# Reading an antibody interface on a bacterial cation transport regulator

The starting design is an antibody Fv that sits across the helices and neighbouring loops of a bacterial cation transport regulator. All structures and binding effects here are model predictions, which experiments might not reproduce.

Target: MPYDSRDDIPDSARKVLPPHARTIYKEAFNSAWDEYDKPGDRRGDSSREETGHAVAWKAVEAKYKKGDDGNWHPKS

Starting design: VH: EVQLVQSGAEVKKPGSSVKVSCKASGYNTDDLYISWVRQAPGQGLEWMGEIIAVLETTYYAQKFQGRVTITADESTSTAYMELSSLRSEDTAVYYCARLVRIRGILGEYWGQGTLVTVSS VL: NFMLTQPHSVSESPGKTVTISCTRSSGSVGNYYFQWYQQRPGSAPTTVIYRDTDRQSGVPDRFSGSIDSSSNSASLTISGLKTEDEADYYCQSNDKKLKIRVFGGGTKLTVL

A model of the two together, with the target as the first chain:
Amino acid sequence: MPYDSRDDIPDSARKVLPPHARTIYKEAFNSAWDEYDKPGDRRGDSSREETGHAVAWKAVEAKYKKGDDGNWHPKS
Amino acid sequence: EVQLVQSGAEVKKPGSSVKVSCKASGYNTDDLYISWVRQAPGQGLEWMGEIIAVLETTYYAQKFQGRVTITADESTSTAYMELSSLRSEDTAVYYCARLVRIRGILGEYWGQGTLVTVSS
Amino acid sequence: NFMLTQPHSVSESPGKTVTISCTRSSGSVGNYYFQWYQQRPGSAPTTVIYRDTDRQSGVPDRFSGSIDSSSNSASLTISGLKTEDEADYYCQSNDKKLKIRVFGGGTKLTVL
Repeated sequence: MPYDSRDDIPDSARKVLPPHARTIYKEAFNSAWDEYDKPGDRRGDSSREETGHAVAWKAVEAKYKKGDDGNWHPKS
Repeated sequence: EVQLVQSGAEVKKPGSSVKVSCKASGYNTDDLYISWVRQAPGQGLEWMGEIIAVLETTYYAQKFQGRVTITADESTSTAYMELSSLRSEDTAVYYCARLVRIRGILGEYWGQGTLVTVSS
Repeated sequence: NFMLTQPHSVSESPGKTVTISCTRSSGSVGNYYFQWYQQRPGSAPTTVIYRDTDRQSGVPDRFSGSIDSSSNSASLTISGLKTEDEADYYCQSNDKKLKIRVFGGGTKLTVL
């Protein structure tokens, strides 16, 4: 399901991502979700959601890295 | 309520550049998804490009590739469109439009438009 | 690139129903979203329909959008036509591969 705000993303992401990274997660997820909204989707709804979360984490990882404390921090 | 306020009208000489601003307010203004559309006098709407600010992703219509630059300043909730090497046929009203999701419903909201006149 | 073709003008009487077509030159309409915009003279456009059928908040339910695979087109239907509906109407669609959006040429709706 698409998310309205960075605070509506899954708890597992929301709890470890700083505010800006949560916004990245949300926008990337929503963009991927919308890409599979029309006919021609090769996978069902669970695959669509799984793809959305994978895309969202990839987008976060482009600019953030997981620290030793389990929280995510900007790459230099 | 979602609002977009654009910068004022401009008169430019051929060969110069113009930079139009688009300030968002109302809802989730730290998250900008802004498109730019222009309309020459008596003509239809023409899509120029868009930006998803937080993803640092921009897309441009091929016609404007190389002449248009779309940017955003997340700290001021403002998007910008800069068009260079202006010609008389660039005389148009330039609109920004914001895509935003509110309570699961996707909406698109328009700025008031900015008249740019290019004359010698 | 693809093109969107709209009729140049349509007219109808108050209280009646009008349909404005938007034909996509390539790519199946089932694979791409269509938006509809209203522009009254001297005003900025406003979004009426997003993603084929979704009315923007504040748009009356007498405005509806649809797609038709057989004609490869999208349509905007306005029932219970009112004089304030007199405006220019634009369709728009996208190409996800090229990451572009394209407007139709626009349709002038006259309410007589």

Numbering runs sequentially along each chain, without an antibody numbering scheme. Heavy-chain Val54 and Leu55 rest on the helix around target Ile24 and Glu27, while the third heavy-chain loop reaches target Pro2, Asp4 and Asp34. The light chain meets the charged stretch from target Asp34 to Lys38.

## 1. Light-chain tyrosine 33 to tryptophan

The tyrosine lies against target Asp37 and Lys38, hydrogen bonding to Asp37. The mutation is predicted to be neutral and is not kept. Tryptophan covers target Lys38 and Pro39, so new packing may offset the lost bond.

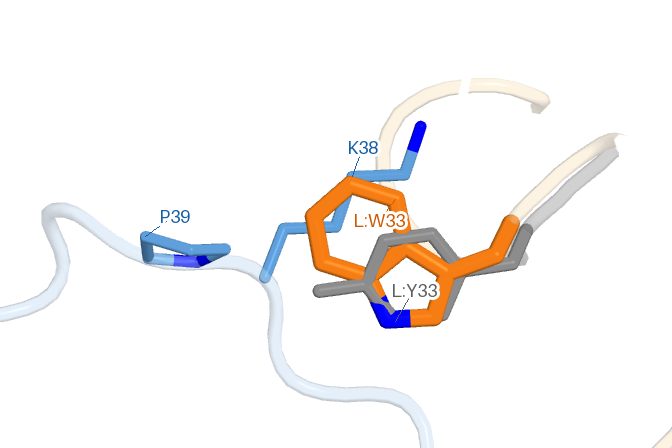
Light-chain tyrosine 33 (gray) to tryptophan (orange), with target Lys38 and Pro39 in blue. In every panel, a dashed line is a polar contact in that particular model; only those that persist from model to model count as bonds in the text.

## 2. Light-chain asparagine 31 to glycine

This asparagine only grazes target Lys38 and Gly40. Predicted binding is about the same, so the starting design stays. Glycine makes no lasting contact, and light-chain Tyr33 lets go of target Asp37, suggesting that these contacts contribute little.

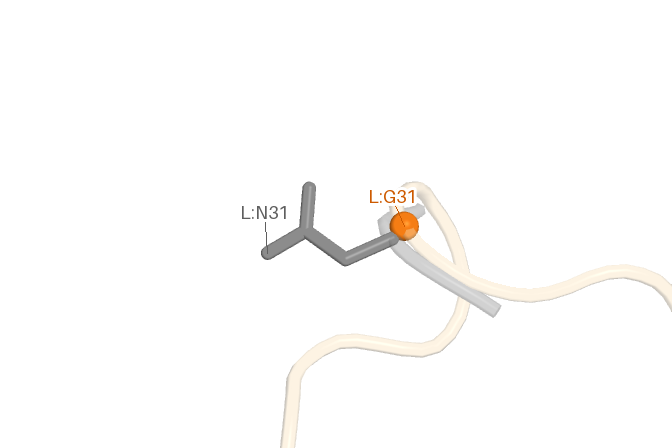
Light-chain asparagine 31 to glycine, with no target residue near enough to draw.

## 3. Heavy-chain tyrosine 33 to arginine

The tyrosine brushes target Glu27. This design is a better predicted binder and becomes the best design so far. Arginine also touches Glu27 only lightly, but its positive charge probably suits that acidic surface. Nearby, heavy-chain Asp30 gains a hydrogen bond to target Thr23, and heavy-chain Ile52 settles against target Glu27.

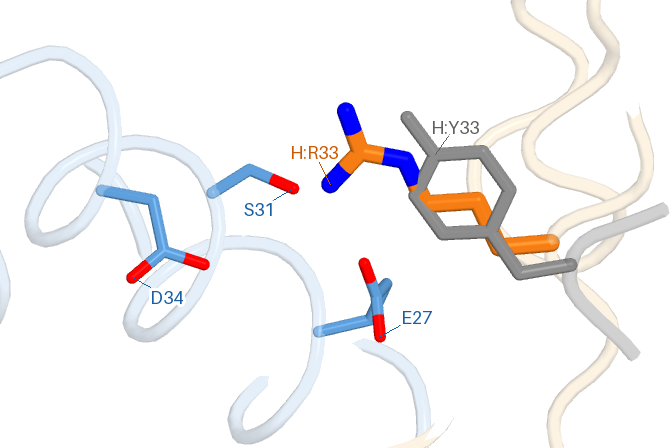
Heavy-chain tyrosine 33 to arginine, with target Glu27, Ser31 and Asp34.

## 4. Heavy-chain arginine 101 to tyrosine and light-chain asparagine 31 to glycine

The arginine rests on target Pro2 and forms a salt bridge with Asp34; the asparagine skims target Lys38. Together the mutations are predicted to be deleterious, and both are dropped. Tyrosine contacts target Pro2 and Asn30 but offers Asp34 only a hydrogen bond. The missing charge is the likelier cause, since the glycine alone changes little in design 2.

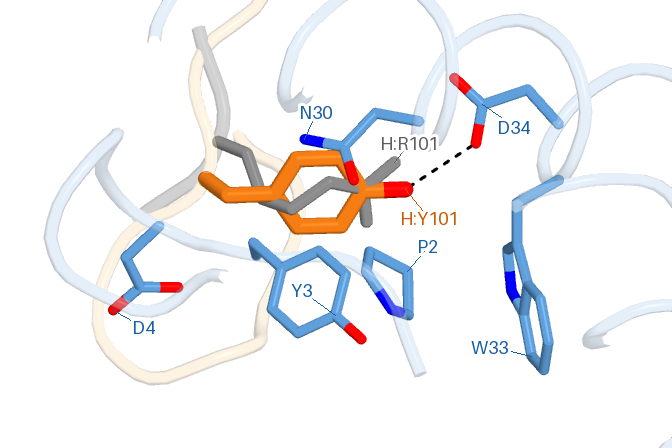
Heavy-chain arginine 101 to tyrosine, with target residues including Pro2, Asn30 and Asp34.

## 5. Heavy-chain leucine 106 to arginine

The leucine just reaches target Asp34. The design is expected to be a weaker binder and is set aside. Arginine forms a salt bridge with target Asp4, but some heavy-chain contacts with target His20 and Thr23 disappear, perhaps costing more than the bridge supplies.

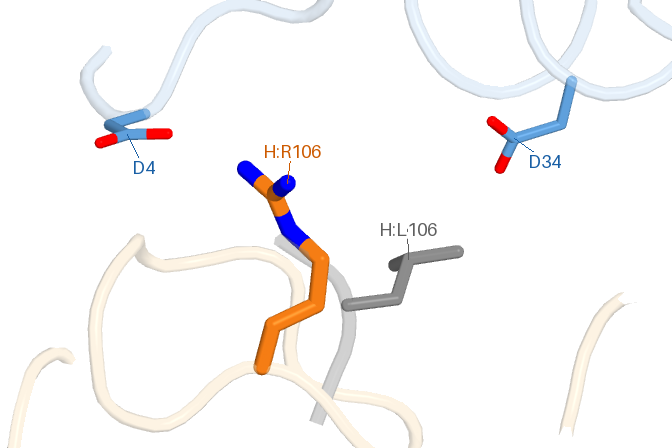
Heavy-chain leucine 106 to arginine, with target Asp4 and Asp34.

## 6. Heavy-chain aspartate 30 to glutamine

The aspartate pairs with target Arg6 and hydrogen bonds to Thr23. The result is a poorer predicted binder, so aspartate stays. Glutamine retains only a glancing contact with Arg6; a longer, uncharged side chain apparently replaces neither interaction.

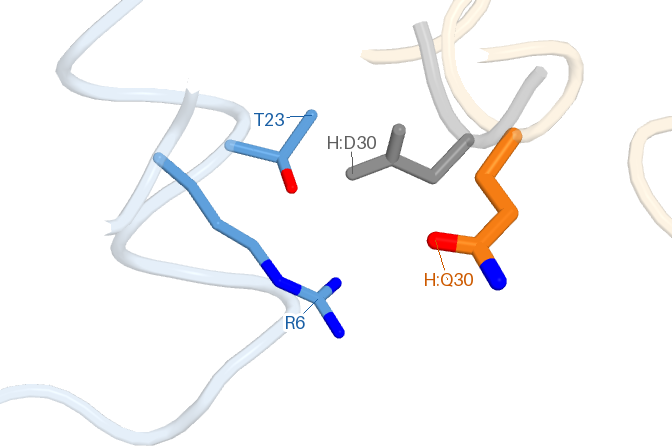
Heavy-chain aspartate 30 to glutamine, with target Arg6 and Thr23.

## 7. Heavy-chain aspartate 31 to tyrosine

This aspartate nestles among target Thr23, Lys26 and Glu27, forming a salt bridge with Lys26 while close to the like charge of Glu27. The mutation is predicted to be strongly deleterious and is discarded. The complex cannot be modelled reliably, so blaming lost charge or added bulk remains conjecture.

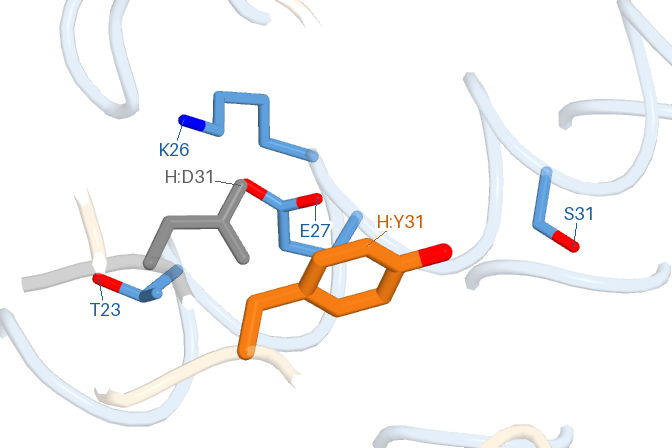
Heavy-chain aspartate 31 to tyrosine, with target Thr23, Lys26, Glu27 and Ser31.

## 8. Heavy-chain isoleucine 52 to arginine

The isoleucine leans on target Glu27. Its replacement is predicted to be neutral and is not adopted. Arginine hydrogen bonds to target Ser31, plausibly an even trade of packing for a polar contact.

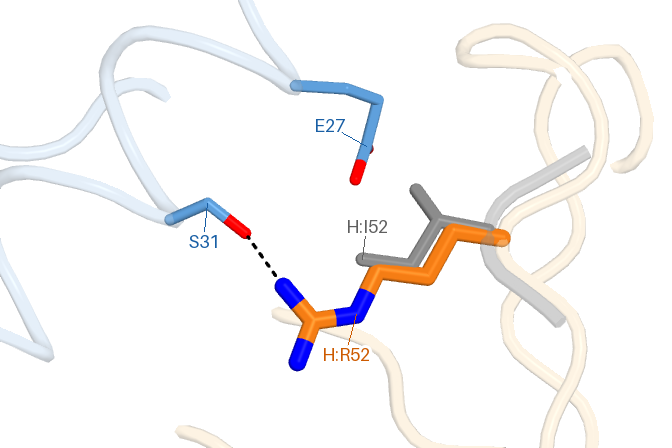
Heavy-chain isoleucine 52 to arginine, with target Glu27 and Ser31.

## 9. Heavy-chain threonine 58 to isoleucine

The threonine has no persistent contact with the target. The mutation is predicted to be beneficial and joins heavy-chain Arg33 in the best design so far. Isoleucine makes no lasting contact either, so the contacts do not explain the gain.

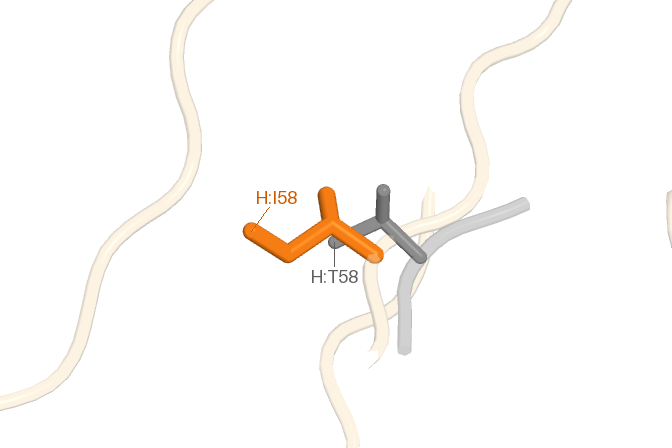
Heavy-chain threonine 58 to isoleucine, with no target residue near enough to draw.

## 10. Heavy-chain glutamate 56 to aspartate and light-chain valine 29 to tyrosine

The glutamate lies against target Lys63 in a salt bridge, and the valine grazes target Lys38. Expected to be a stronger binder, this design carries both mutations forward. Aspartate keeps the bridge, while tyrosine finds no stable partner. New hydrogen bonds involving backbone link heavy-chain Val54 to target Lys63 and light-chain Lys96 to target Glu35. The shorter acid may draw its loop closer, but neither mutation can be credited alone.

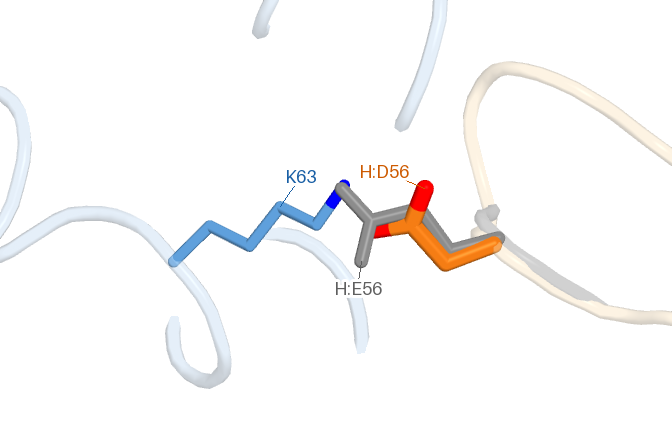
Heavy-chain glutamate 56 to aspartate, with target Lys63.

## 11. Heavy-chain aspartate 31 to leucine

The aspartate still pairs with target Lys26 beside Thr23 and Glu27. Leucine gives a far poorer predicted binder and is rejected. No dependable arrangement of the complex emerges. Since leucine and tyrosine both fare badly, this site probably needs a small, acidic side chain.

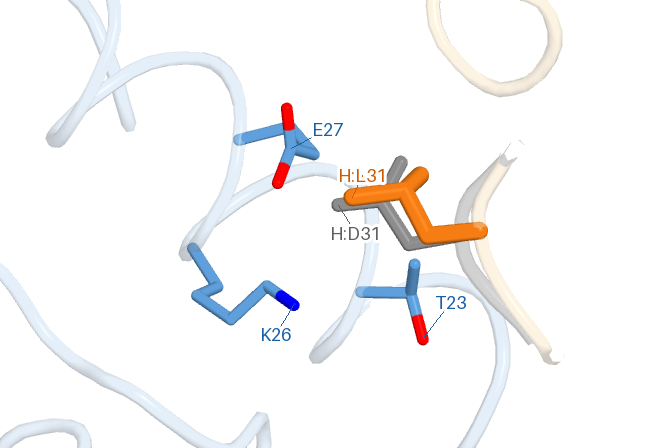
Heavy-chain aspartate 31 to leucine, with target Thr23, Lys26 and Glu27.

## 12. Light-chain lysine 99 to arginine

The lysine forms a salt bridge with target Glu35. The swap is predicted to be neutral, and lysine stays. Arginine makes the same bridge, suggesting that either positive side chain serves.

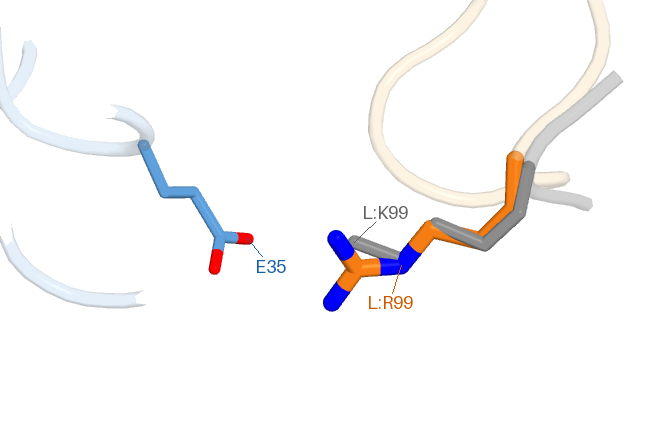
Light-chain lysine 99 to arginine, with target Glu35.

## 13. Heavy-chain asparagine 28 to tyrosine

The asparagine hydrogen bonds to the backbone of target Asp4. A weaker binder is expected, so the mutation is left behind. Tyrosine lies against target Asp4 and Ser5, but that packing seemingly cannot repay the lost bond.

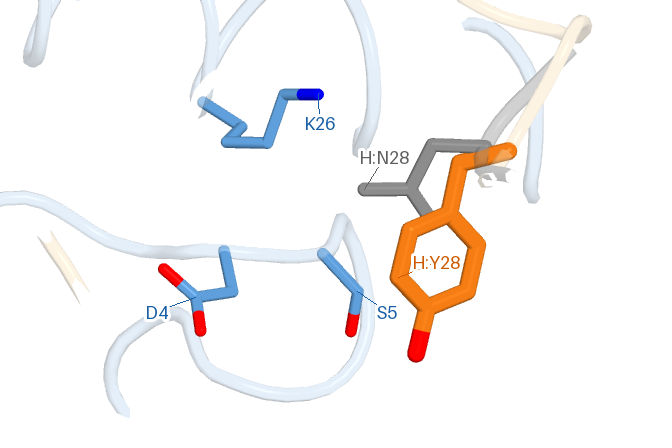
Heavy-chain asparagine 28 to tyrosine, with target Asp4, Ser5 and Lys26.

## 14. Heavy-chain arginine 101 to tyrosine and glutamate 108 to leucine

The arginine engages target Pro2 and Asp34, whereas the glutamate has no regular target partner. The pair is predicted to be deleterious and is not kept. Tyrosine again reduces the Asp34 salt bridge to a hydrogen bond, and leucine gains no contact. The resemblance to design 4 points toward the tyrosine without isolating it.

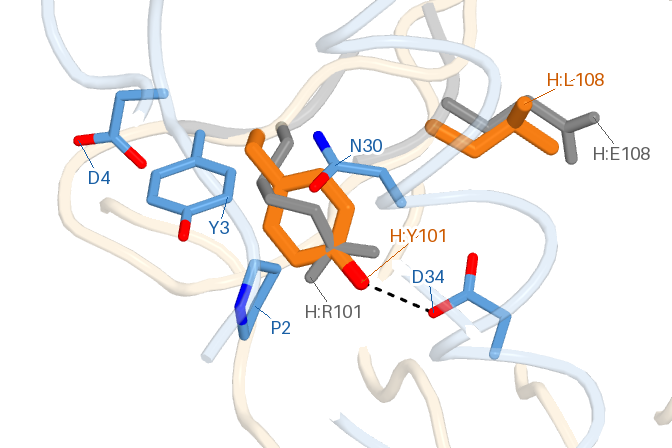
Heavy-chain arginine 101 to tyrosine and glutamate 108 to leucine, with target residues including Pro2, Asn30 and Asp34.

## 15. Heavy-chain aspartate 56 to glutamine and arginine 101 to isoleucine

These residues form salt bridges with target Lys63 and Asp34, respectively. The design is a much poorer predicted binder than the best design so far, which stands. Glutamine hydrogen bonds to Lys63, and isoleucine touches target Pro2, Asp4 and Asn30. Removing both charges probably hurts, though their shares cannot be separated.

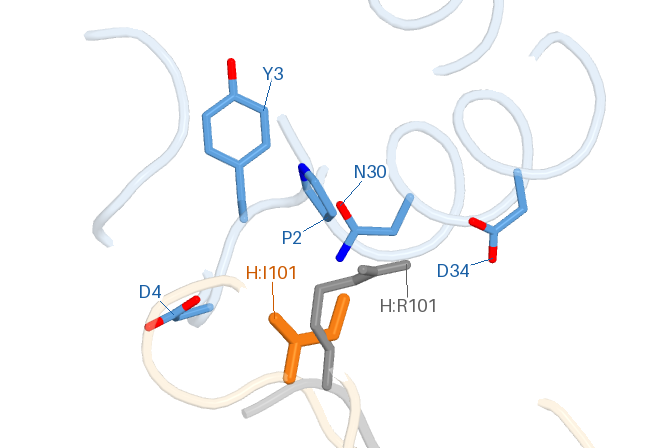
Heavy-chain arginine 101 to isoleucine, with target residues including Pro2, Asp4, Asn30 and Asp34.

## 16. Heavy-chain arginine 101 to lysine

The arginine spans target Pro2 and Asp34. With lysine, the design is expected to be a far weaker binder, so arginine remains. Lysine instead rests on target Met1 and hydrogen bonds to its backbone. Charge alone thus seems insufficient: the reach and flat guanidinium group of arginine may be what hold both partners.

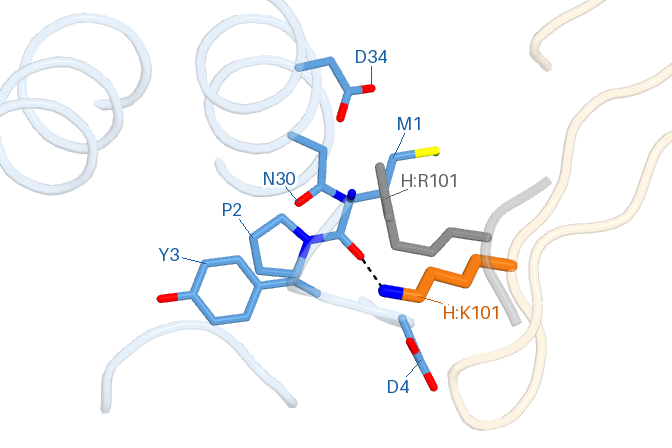
Heavy-chain arginine 101 to lysine, with target residues including Met1, Pro2 and Asp34.

## The final design and what the target wants

The overall best is design 10: VH: EVQLVQSGAEVKKPGSSVKVSCKASGYNTDDLRISWVRQAPGQGLEWMGEIIAVLDTIYYAQKFQGRVTITADESTSTAYMELSSLRSEDTAVYYCARLVRIRGILGEYWGQGTLVTVSS VL: NFMLTQPHSVSESPGKTVTISCTRSSGSYGNYYFQWYQQRPGSAPTTVIYRDTDRQSGVPDRFSGSIDSSSNSASLTISGLKTEDEADYYCQSNDKKLKIRVFGGGTKLTVL

It is a far better predicted binder than the start, with a confidently modelled interface. It carries heavy-chain Arg33, Ile58 and Asp56, plus light-chain Tyr29.

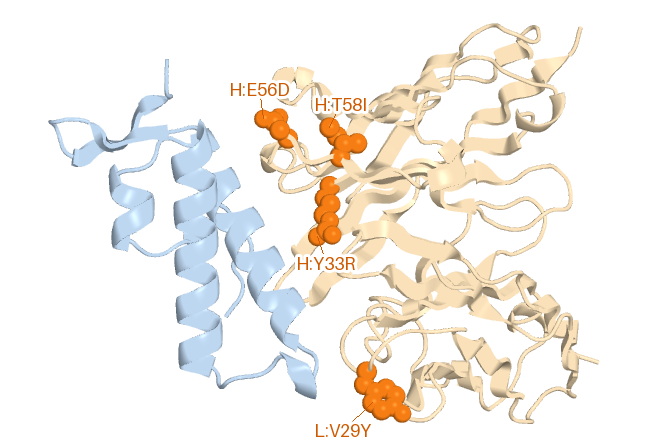
The final complex, with the target pale blue, the binder pale orange and the mutated side chains as orange spheres.

The predictions favor specific polar partners in the heavy chain, above all Asp31 for target Lys26 and Arg101 for target Pro2 and Asp34. They also favor heavy-chain Asn28 at the backbone of target Asp4, heavy-chain Asp30 beside target Arg6 and Thr23, and heavy-chain Arg33, which forms a salt bridge with target Glu27 in the final model. An acid at heavy-chain position 56 suits target Lys63, and isoleucine is preferred at heavy-chain position 58 for unclear reasons.

Heavy-chain Val54 and Leu55, never varied, supply hydrophobic packing on the helix. The light-chain positions tried appear more tolerant, with either lysine or arginine serving target Glu35. The predictions argue against trading the heavy chain's polar contacts for aromatic or aliphatic bulk, and against assuming that a new salt bridge or a conserved charge is enough.